The starting design is a helical minibinder of 91 residues, modelled with its second and third helices and its C-terminal tail against a glutathione-dependent formaldehyde-activating enzyme from Pseudomonadota.

Target sequence: MAALNHLNCEAEKVAKIKGGCLCGEVQYESTAEPLMVAACHCTNCRKQSGTAFSMNIGVPADSVSVTGGSLTTYEDAGASGEPVLRKFCNKCGSPILTNLKAADGVSFIKAGTLDDSSWVVPGAEIWCDSKASWGSLGEALPKMPGNPPFG

Starting binder sequence: GELTEEEKELAEKAKEKGKKAIEKYEDYLDDPKKELSFDEFLELFTAYGAFVRVRNSKEEEFMKLAEKVSEIFFAVVERNKGGKLGKKLQI

This is the structural model for those sequences.
């Protein structure tokens, strides 16, 4: 295909997902396209985030590079009993990402720590039976009839 | 408005993911007993998200694929409200 010759940059993915903690010690990046964007209303997310839900960017775990010696893991147990590894900066408290056995191979980056979050469009809410009464994302989070925009 | 080179690339990737997702999952709409694994749900969600990322495309094929992928994705979400999928993920 002739177009491939002038687009000889296939091997270099531009990092698009970048962010870090409040104090700057922890930083991360990924060149992957998001696998999912979802709000999780479970009680553990509310307690970890200090707000009504976590907003999560799922990416392939092997696509995420994290630096910073303050990155620390709190091992939580999910409802299934399987480990949920909640990673945060131990200097400033920012939650950074979660890895869990129920979604092996996926890292869930906390969208509030992104340097640029303007592209974030939630596709779904999970654990909605646990929603805080004050934590609605509003009626604009769609019952999506298939019309753009999908968010 | 004219798409940037990045937007053009994302639109082509979205169409590729969309075609694959439709081929694999369109029968979900006609089979009330079909269930998706988490990996299958992620594949569908990824395709849906890819269309959302290129929200300004007006190309006819793009819009047609986006509409079908959205239809399938919404059906999965609706059928699984509060169900097995939502209860397994505590992110």
């Amino acid at each position: 295909m002739a177009a491939l010759n002038h687009l000889n940059c296939e091997a270099e993915k531009v990092a698009k997902i970048k962010g870090g903690c409040l104090c700057g010690e922890v930083q991360y990046e990924s060149t992957a396209e998001p696998l999912m964007v979802a709000a999780c209303h479970c009680t553990n997310c509310r307690k970890q985030s200090g707000t009504a839900f976590s907003m999560n960017i799922g990416v392939p775990a092997d696509s995420v590079s994290v630096t910073g010696g303050s990155l620390t893991t709190y091992e939580d147990a999910g409802a299934s009993g399987e480990p949920v590894l909640r990673k945060f900066c131990n200097k400033c408290g920012s939650p950074i990402l979660t890895n869990l056995k129920a979604a092996d191979g996926v890292s869930f980056i906390k969208a509030g720590t992104l340097d640029d979050s303007s592209w974030v469009v939630p596709g779904a809410e999970i654990w909605c039976d646990s929603k805080a009464s004050w934590g609605s994302l509003g009626e604009a989070l769609p019952k999506m009839p298939g019309n753009p925009p999908f968010g | 408005g004219e798409l940037t080179e990045e937007e053009k690339e994302l639109a082509e990737k979205a169409k590729e993911k969309g075609k694959k997702a439709i081929e694999k999952y369109e029968d979900y709409l006609d089979d009330p007993k079909k269930e998706l694994s988490f990996d299958e749900f992620l594949e569908l969600f990824t395709a849906y998200g890819a269309f959302v990322r290129v929200r300004n495309s007006k190309e006819e094929e793009f819009m047609k694929l986006a509409e079908k992928v959205s239809e399938i994705f919404f059906a999965v979400v609706e059928r699984n409200k509060g169900g097995k999928l939502g209860k397994k993920l505590q992110i």

In binder helix 2, L42, F45 and T46 cover the target strand L35–V37. In the tail, I91 rests on target N56, F108 and I126, and its backbone hydrogen-bonds to target R86, T98 and K110. All structures, and all effects of mutations on binding, are computed rather than measured. Each candidate is compared with the parent sequence, the best design up to that point.

The first candidate combines F45N, F51I and G86L. In helix 2, F45 touches target M36, V37, G123 and A124, and F51 touches target F150; in helix 4, the G86 backbone hydrogen-bonds to target W127. With these mutations on the binder, predicted binding is down. No reliable pose emerges. A small polar residue may cover F45's nonpolar patch poorly, but the three effects are not separated.

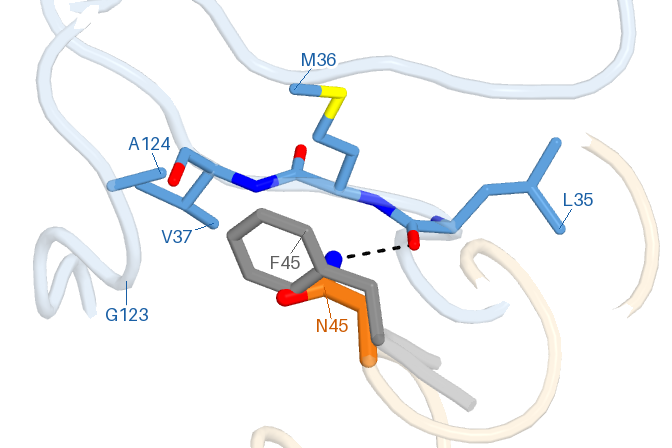
F45N beside target L35–V37, G123 and A124, with the old side chain gray, the new one orange and target residues blue. Here and below, any dashes link polar atoms that lie close in one sampled model; a bond that most other predictions lack is treated as absent in the text.

V52W enlarges a helix 2 valine that lies against target V121 and F150. As a result, predicted affinity is lost. The binder cannot be placed with confidence, which suggests that this arrangement does not accommodate the bulky indole.

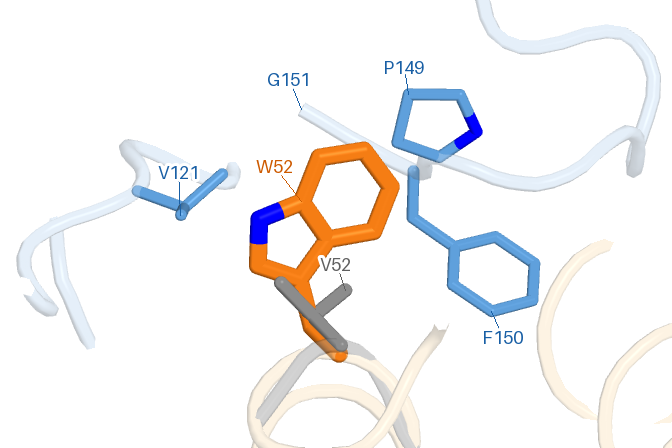
V52W, overlaid on the parent's pose, near target V121 and P149–G151.

G86L alone replaces the glycine whose backbone bonds to target W127. In short, binding is predicted to be about unchanged. L86 only grazes W127, and the pose shifts. Binder F38 gains target A102, perhaps offsetting losses that include the salt bridge from binder K17 to target E33. The mutation is not kept.

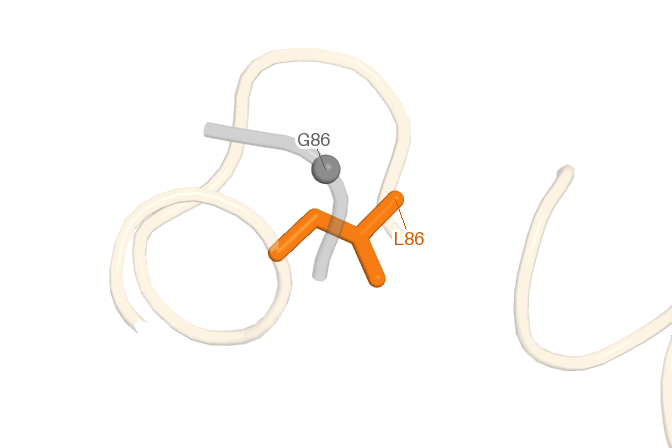
G86L, with no target residue close enough to draw.

F51L removes a helix 2 ring that touches target F150. Should the binder carry it, affinity is expected to hold steady. L51 makes no lasting target contact, while binder R53 and F73 pick up target V121 and P142, respectively. The ring appears dispensable, and the parent sequence stays.

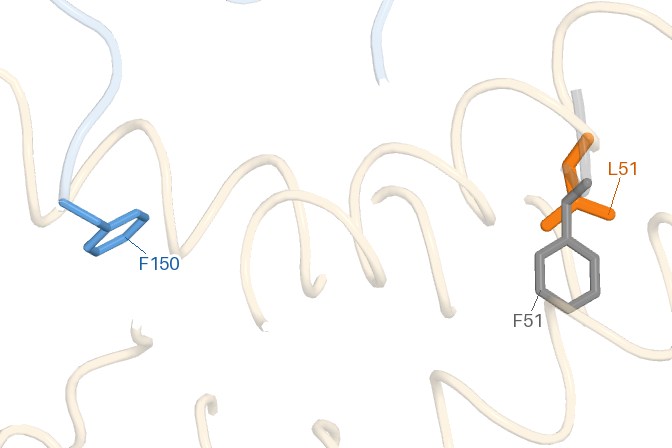
F51L beside target F150.

F45L replaces the ring lying across target M36, V37, G123 and A124. With leucine here, computed binding is down against the parent sequence. No dependable pose is found. Since leucine is also nonpolar, the site probably needs the size or flat face of phenylalanine.

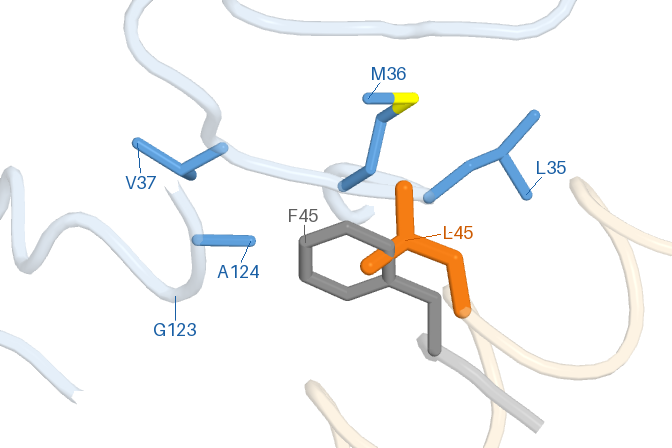
F45L beside target L35–V37, G123 and A124.

T46F, G49D and K88M come together. In helix 2, T46 touches target L35 and hydrogen-bonds to its backbone, while G49 has no stable partner; in helix 4, K88 brushes target L100 and A102. As a result of these mutations, much predicted affinity is gained, and this candidate becomes the parent sequence.

In a shifted pose, F46 meets target L35, M36 and V106, a nonpolar cluster suited to an aromatic ring. D49 lies against target M36 and G123 and hydrogen-bonds to the backbone of target V37, while M88 contacts target S80 and E82. Binder F38 adds target L100 and A102, whereas binder L42 leaves the strand and K17 loses its salt bridge. Greater burial and the new hydrogen bond plausibly both help, though this candidate isolates neither.

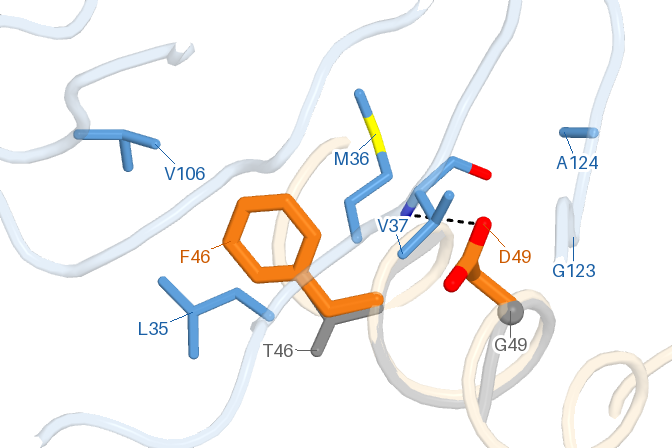
T46F and G49D near target L35–V37, V106, G123 and A124, with the old binder overlaid on the new pose.

R55W alters a loop arginine that leans on target P142. The short version is a prediction of much worse binding. The model settles on no clear pose; a rigid indole may be a poor substitute for a flexible, charged chain here.

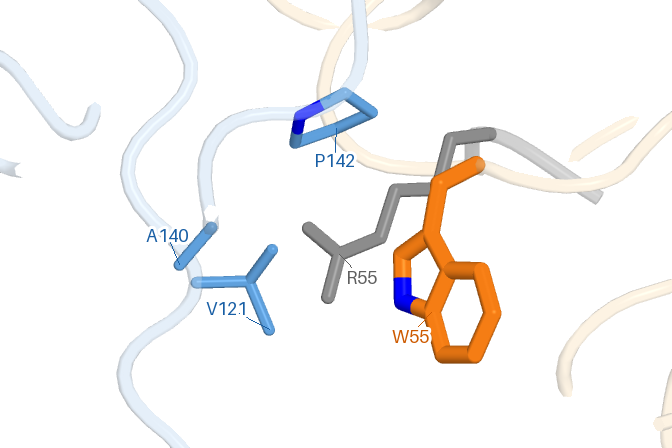
R55W near target V121, A140 and P142.

D49L replaces the aspartate that touches target M36 and G123 and bonds to the target V37 backbone. Should the binder carry it, affinity is expected to fall sharply. L49 retains only M36, and binder R53 loses its contacts with target P34 and V37. Leucine is similar in shape but its side chain cannot hydrogen-bond, implicating the carboxylate as an anchor.

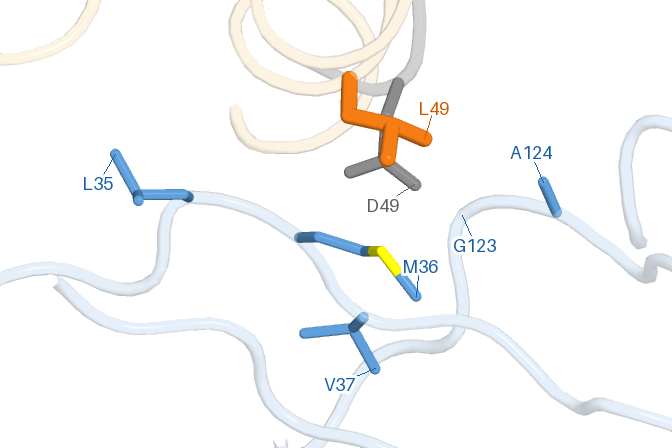
D49L beside target L35–V37, G123 and A124.

V52L lengthens a valine that now contacts target G123, P142 and M144. With it on the binder, modelled binding is far down. No trustworthy pose remains to explain why, but extra nonpolar bulk alone seems insufficient.

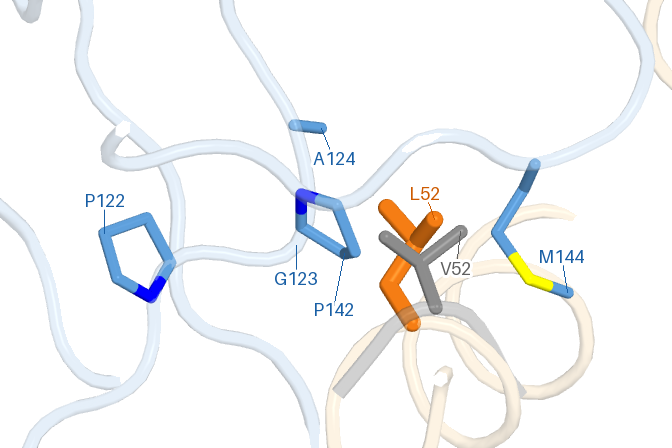
V52L, overlaid on the parent's pose, near target G123, P142 and M144.

F74L changes a helix 3 ring resting on target P145, G146 and N147. As a result, much of the predicted affinity is lost. The binder's placement becomes uncertain, possibly because a flat ring covers this proline–glycine stretch better than a branched chain does.

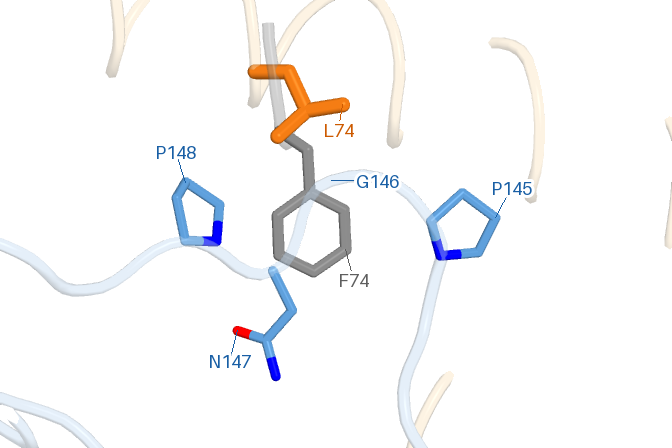
F74L beside target P145–P148.

Another candidate carries D39Y, R55L and I91D. D39 in helix 2 skims target A102 and A103, R55 touches target P142, and I91 nestles among target N56, T98, F108 and I126. In brief, far worse binding is predicted, with no reliable pose. Placing a charge in I91's largely nonpolar site is a plausible cause, although the other mutations may contribute.

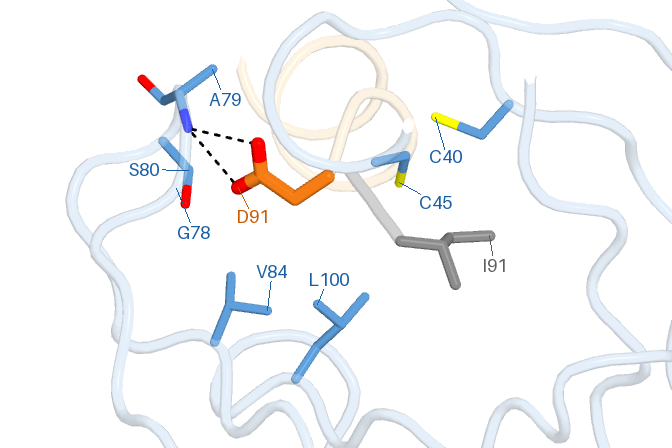
I91D near target C40, C45, G78–S80, V84 and L100.

V52W is now made in the current parent sequence, where the valine touches target G123, P142 and M144. Should this binder carry it, affinity is expected to rise, and the mutation is carried forward. W52 contacts G123 and P142, and binder I91 gains target M36. The indole may lie against glycine and proline as leucine cannot. Its opposite effect in the starting design probably reflects the earlier pose, in which this position faces target V121 and F150.

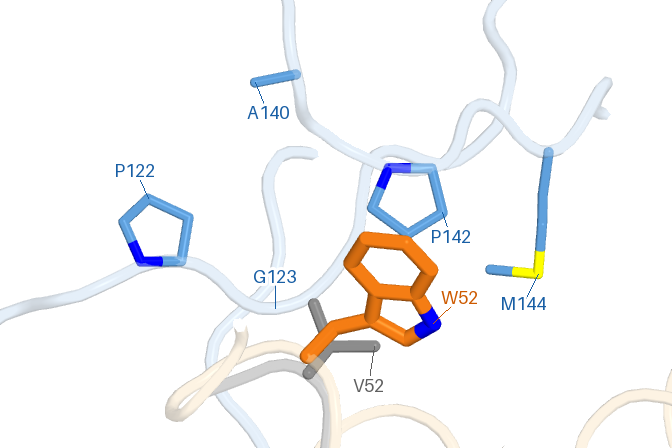
V52W near target P122, G123, A140, P142 and M144.

E6A, D39L and G83D are combined. E6 in helix 1 forms a salt bridge with target K16, D39 lightly touches target A102 and A103, and loop residue G83 has no persistent contact. With these on the binder, predicted binding is steeply down, and the pose is unresolved. Losing the salt bridge or the glycine's flexibility could matter, but neither is tested alone.

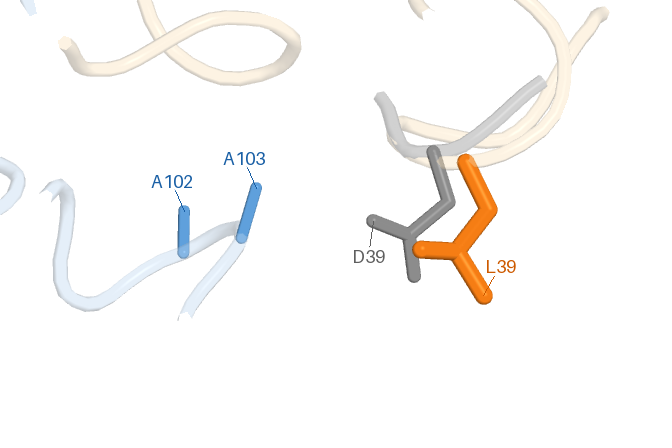
D39L, overlaid on the parent's pose, near target A102 and A103.

D39E is joined by the reversions F46T and W52V. D39 borders target A102 and A103, F46 covers target L35, M36 and V106, and W52 meets target G123 and P142. As a result of the three mutations, a great deal of computed affinity is lost. No convincing pose is obtained. Removing both aromatic side chains likely matters more than the conservative acidic exchange.

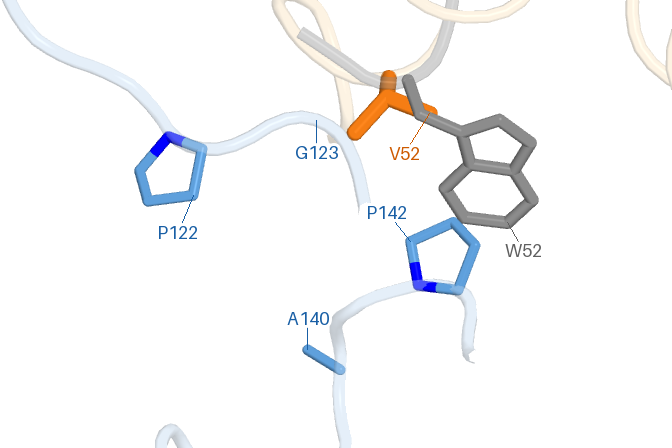
W52V near target P122, G123, A140 and P142.

F38Y, R55W and K87S are made together. F38 in helix 2 contacts target L100, A102 and A103; R55 now hydrogen-bonds to the target P122 backbone; and K87 in helix 4 lies along target A79, S80 and N147. The prediction, in short, is much worse binding. The complex has no well-defined pose. R55W, unfavorable alone in an earlier parent sequence, may suffice to explain this, leaving the other two effects unknown.

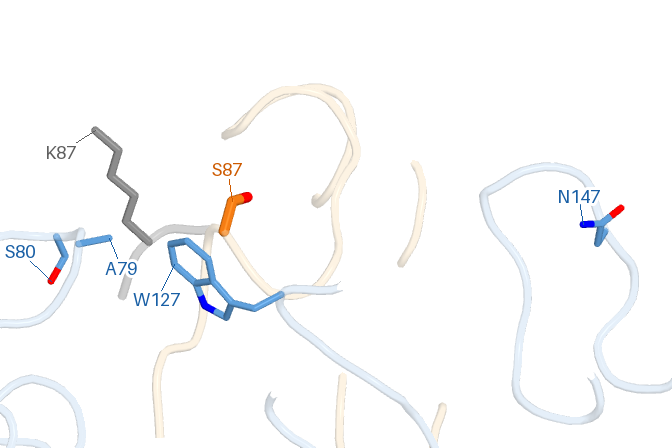
K87S near target A79, S80, W127 and N147.

G86L is revisited, with the glycine now only grazing target W127. Should the binder carry it, affinity is predicted to rise, and the mutation is kept. L86 makes only glancing contact with target W127 and F150, which hardly explains the gain. Leucine may stabilize helix 4, though any benefit must depend on context, since the mutation is neutral in the starting design.

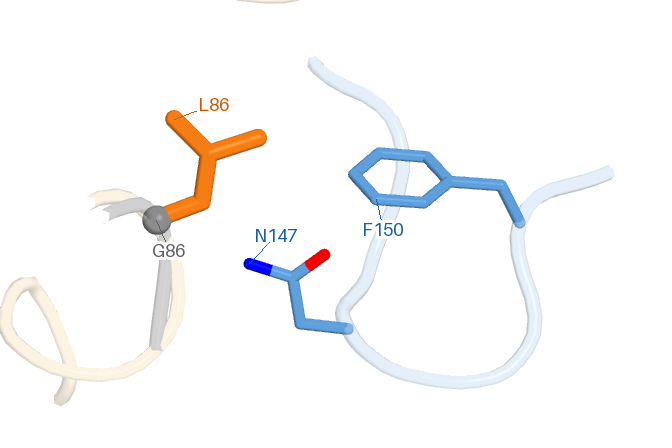
G86L near target N147 and F150.

The best design overall carries T46F, G49D, V52W, G86L and K88M. It has a confidently modelled interface and is predicted to bind far better than the start.

Final binder sequence: GELTEEEKELAEKAKEKGKKAIEKYEDYLDDPKKELSFDEFLELFFAYDAFWRVRNSKEEEFMKLAEKVSEIFFAVVERNKGGKLLKMLQI

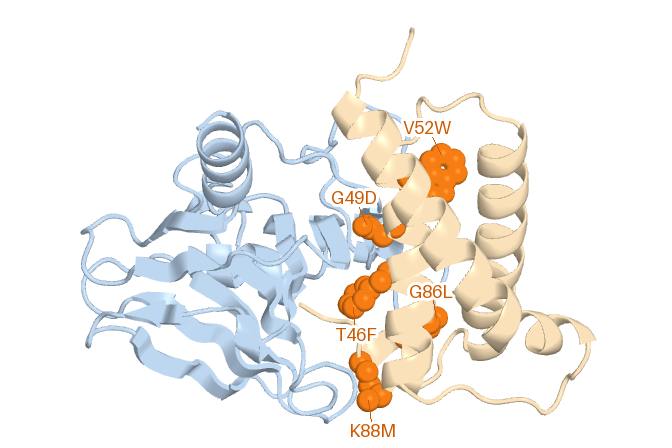
The final complex, with the target pale blue, the binder pale orange and side chains that differ from the start as orange spheres.

Against this target, the predictions favor a binder whose helix 2 presents phenylalanines at 45 and 46 to the target's L35–V37 region, with aspartate at 49 hydrogen-bonding to the backbone of target V37 and A124. In that pose they favor tryptophan at 52 against target G123 and P142, arginine at 55 near the target P122 backbone, and leucine at 86. The modelled interface also rests on binder F38 against target L100, A102 and A103, binder M88 against target S80 and E82, and the tail, with nonpolar I91 against target F108 and I126, although none of these is varied alone. The predictions disfavor leucine at binder positions 45, 49, 52 and 74 and tryptophan at 55, suggesting that shape and hydrogen bonding matter here beyond hydrophobicity alone.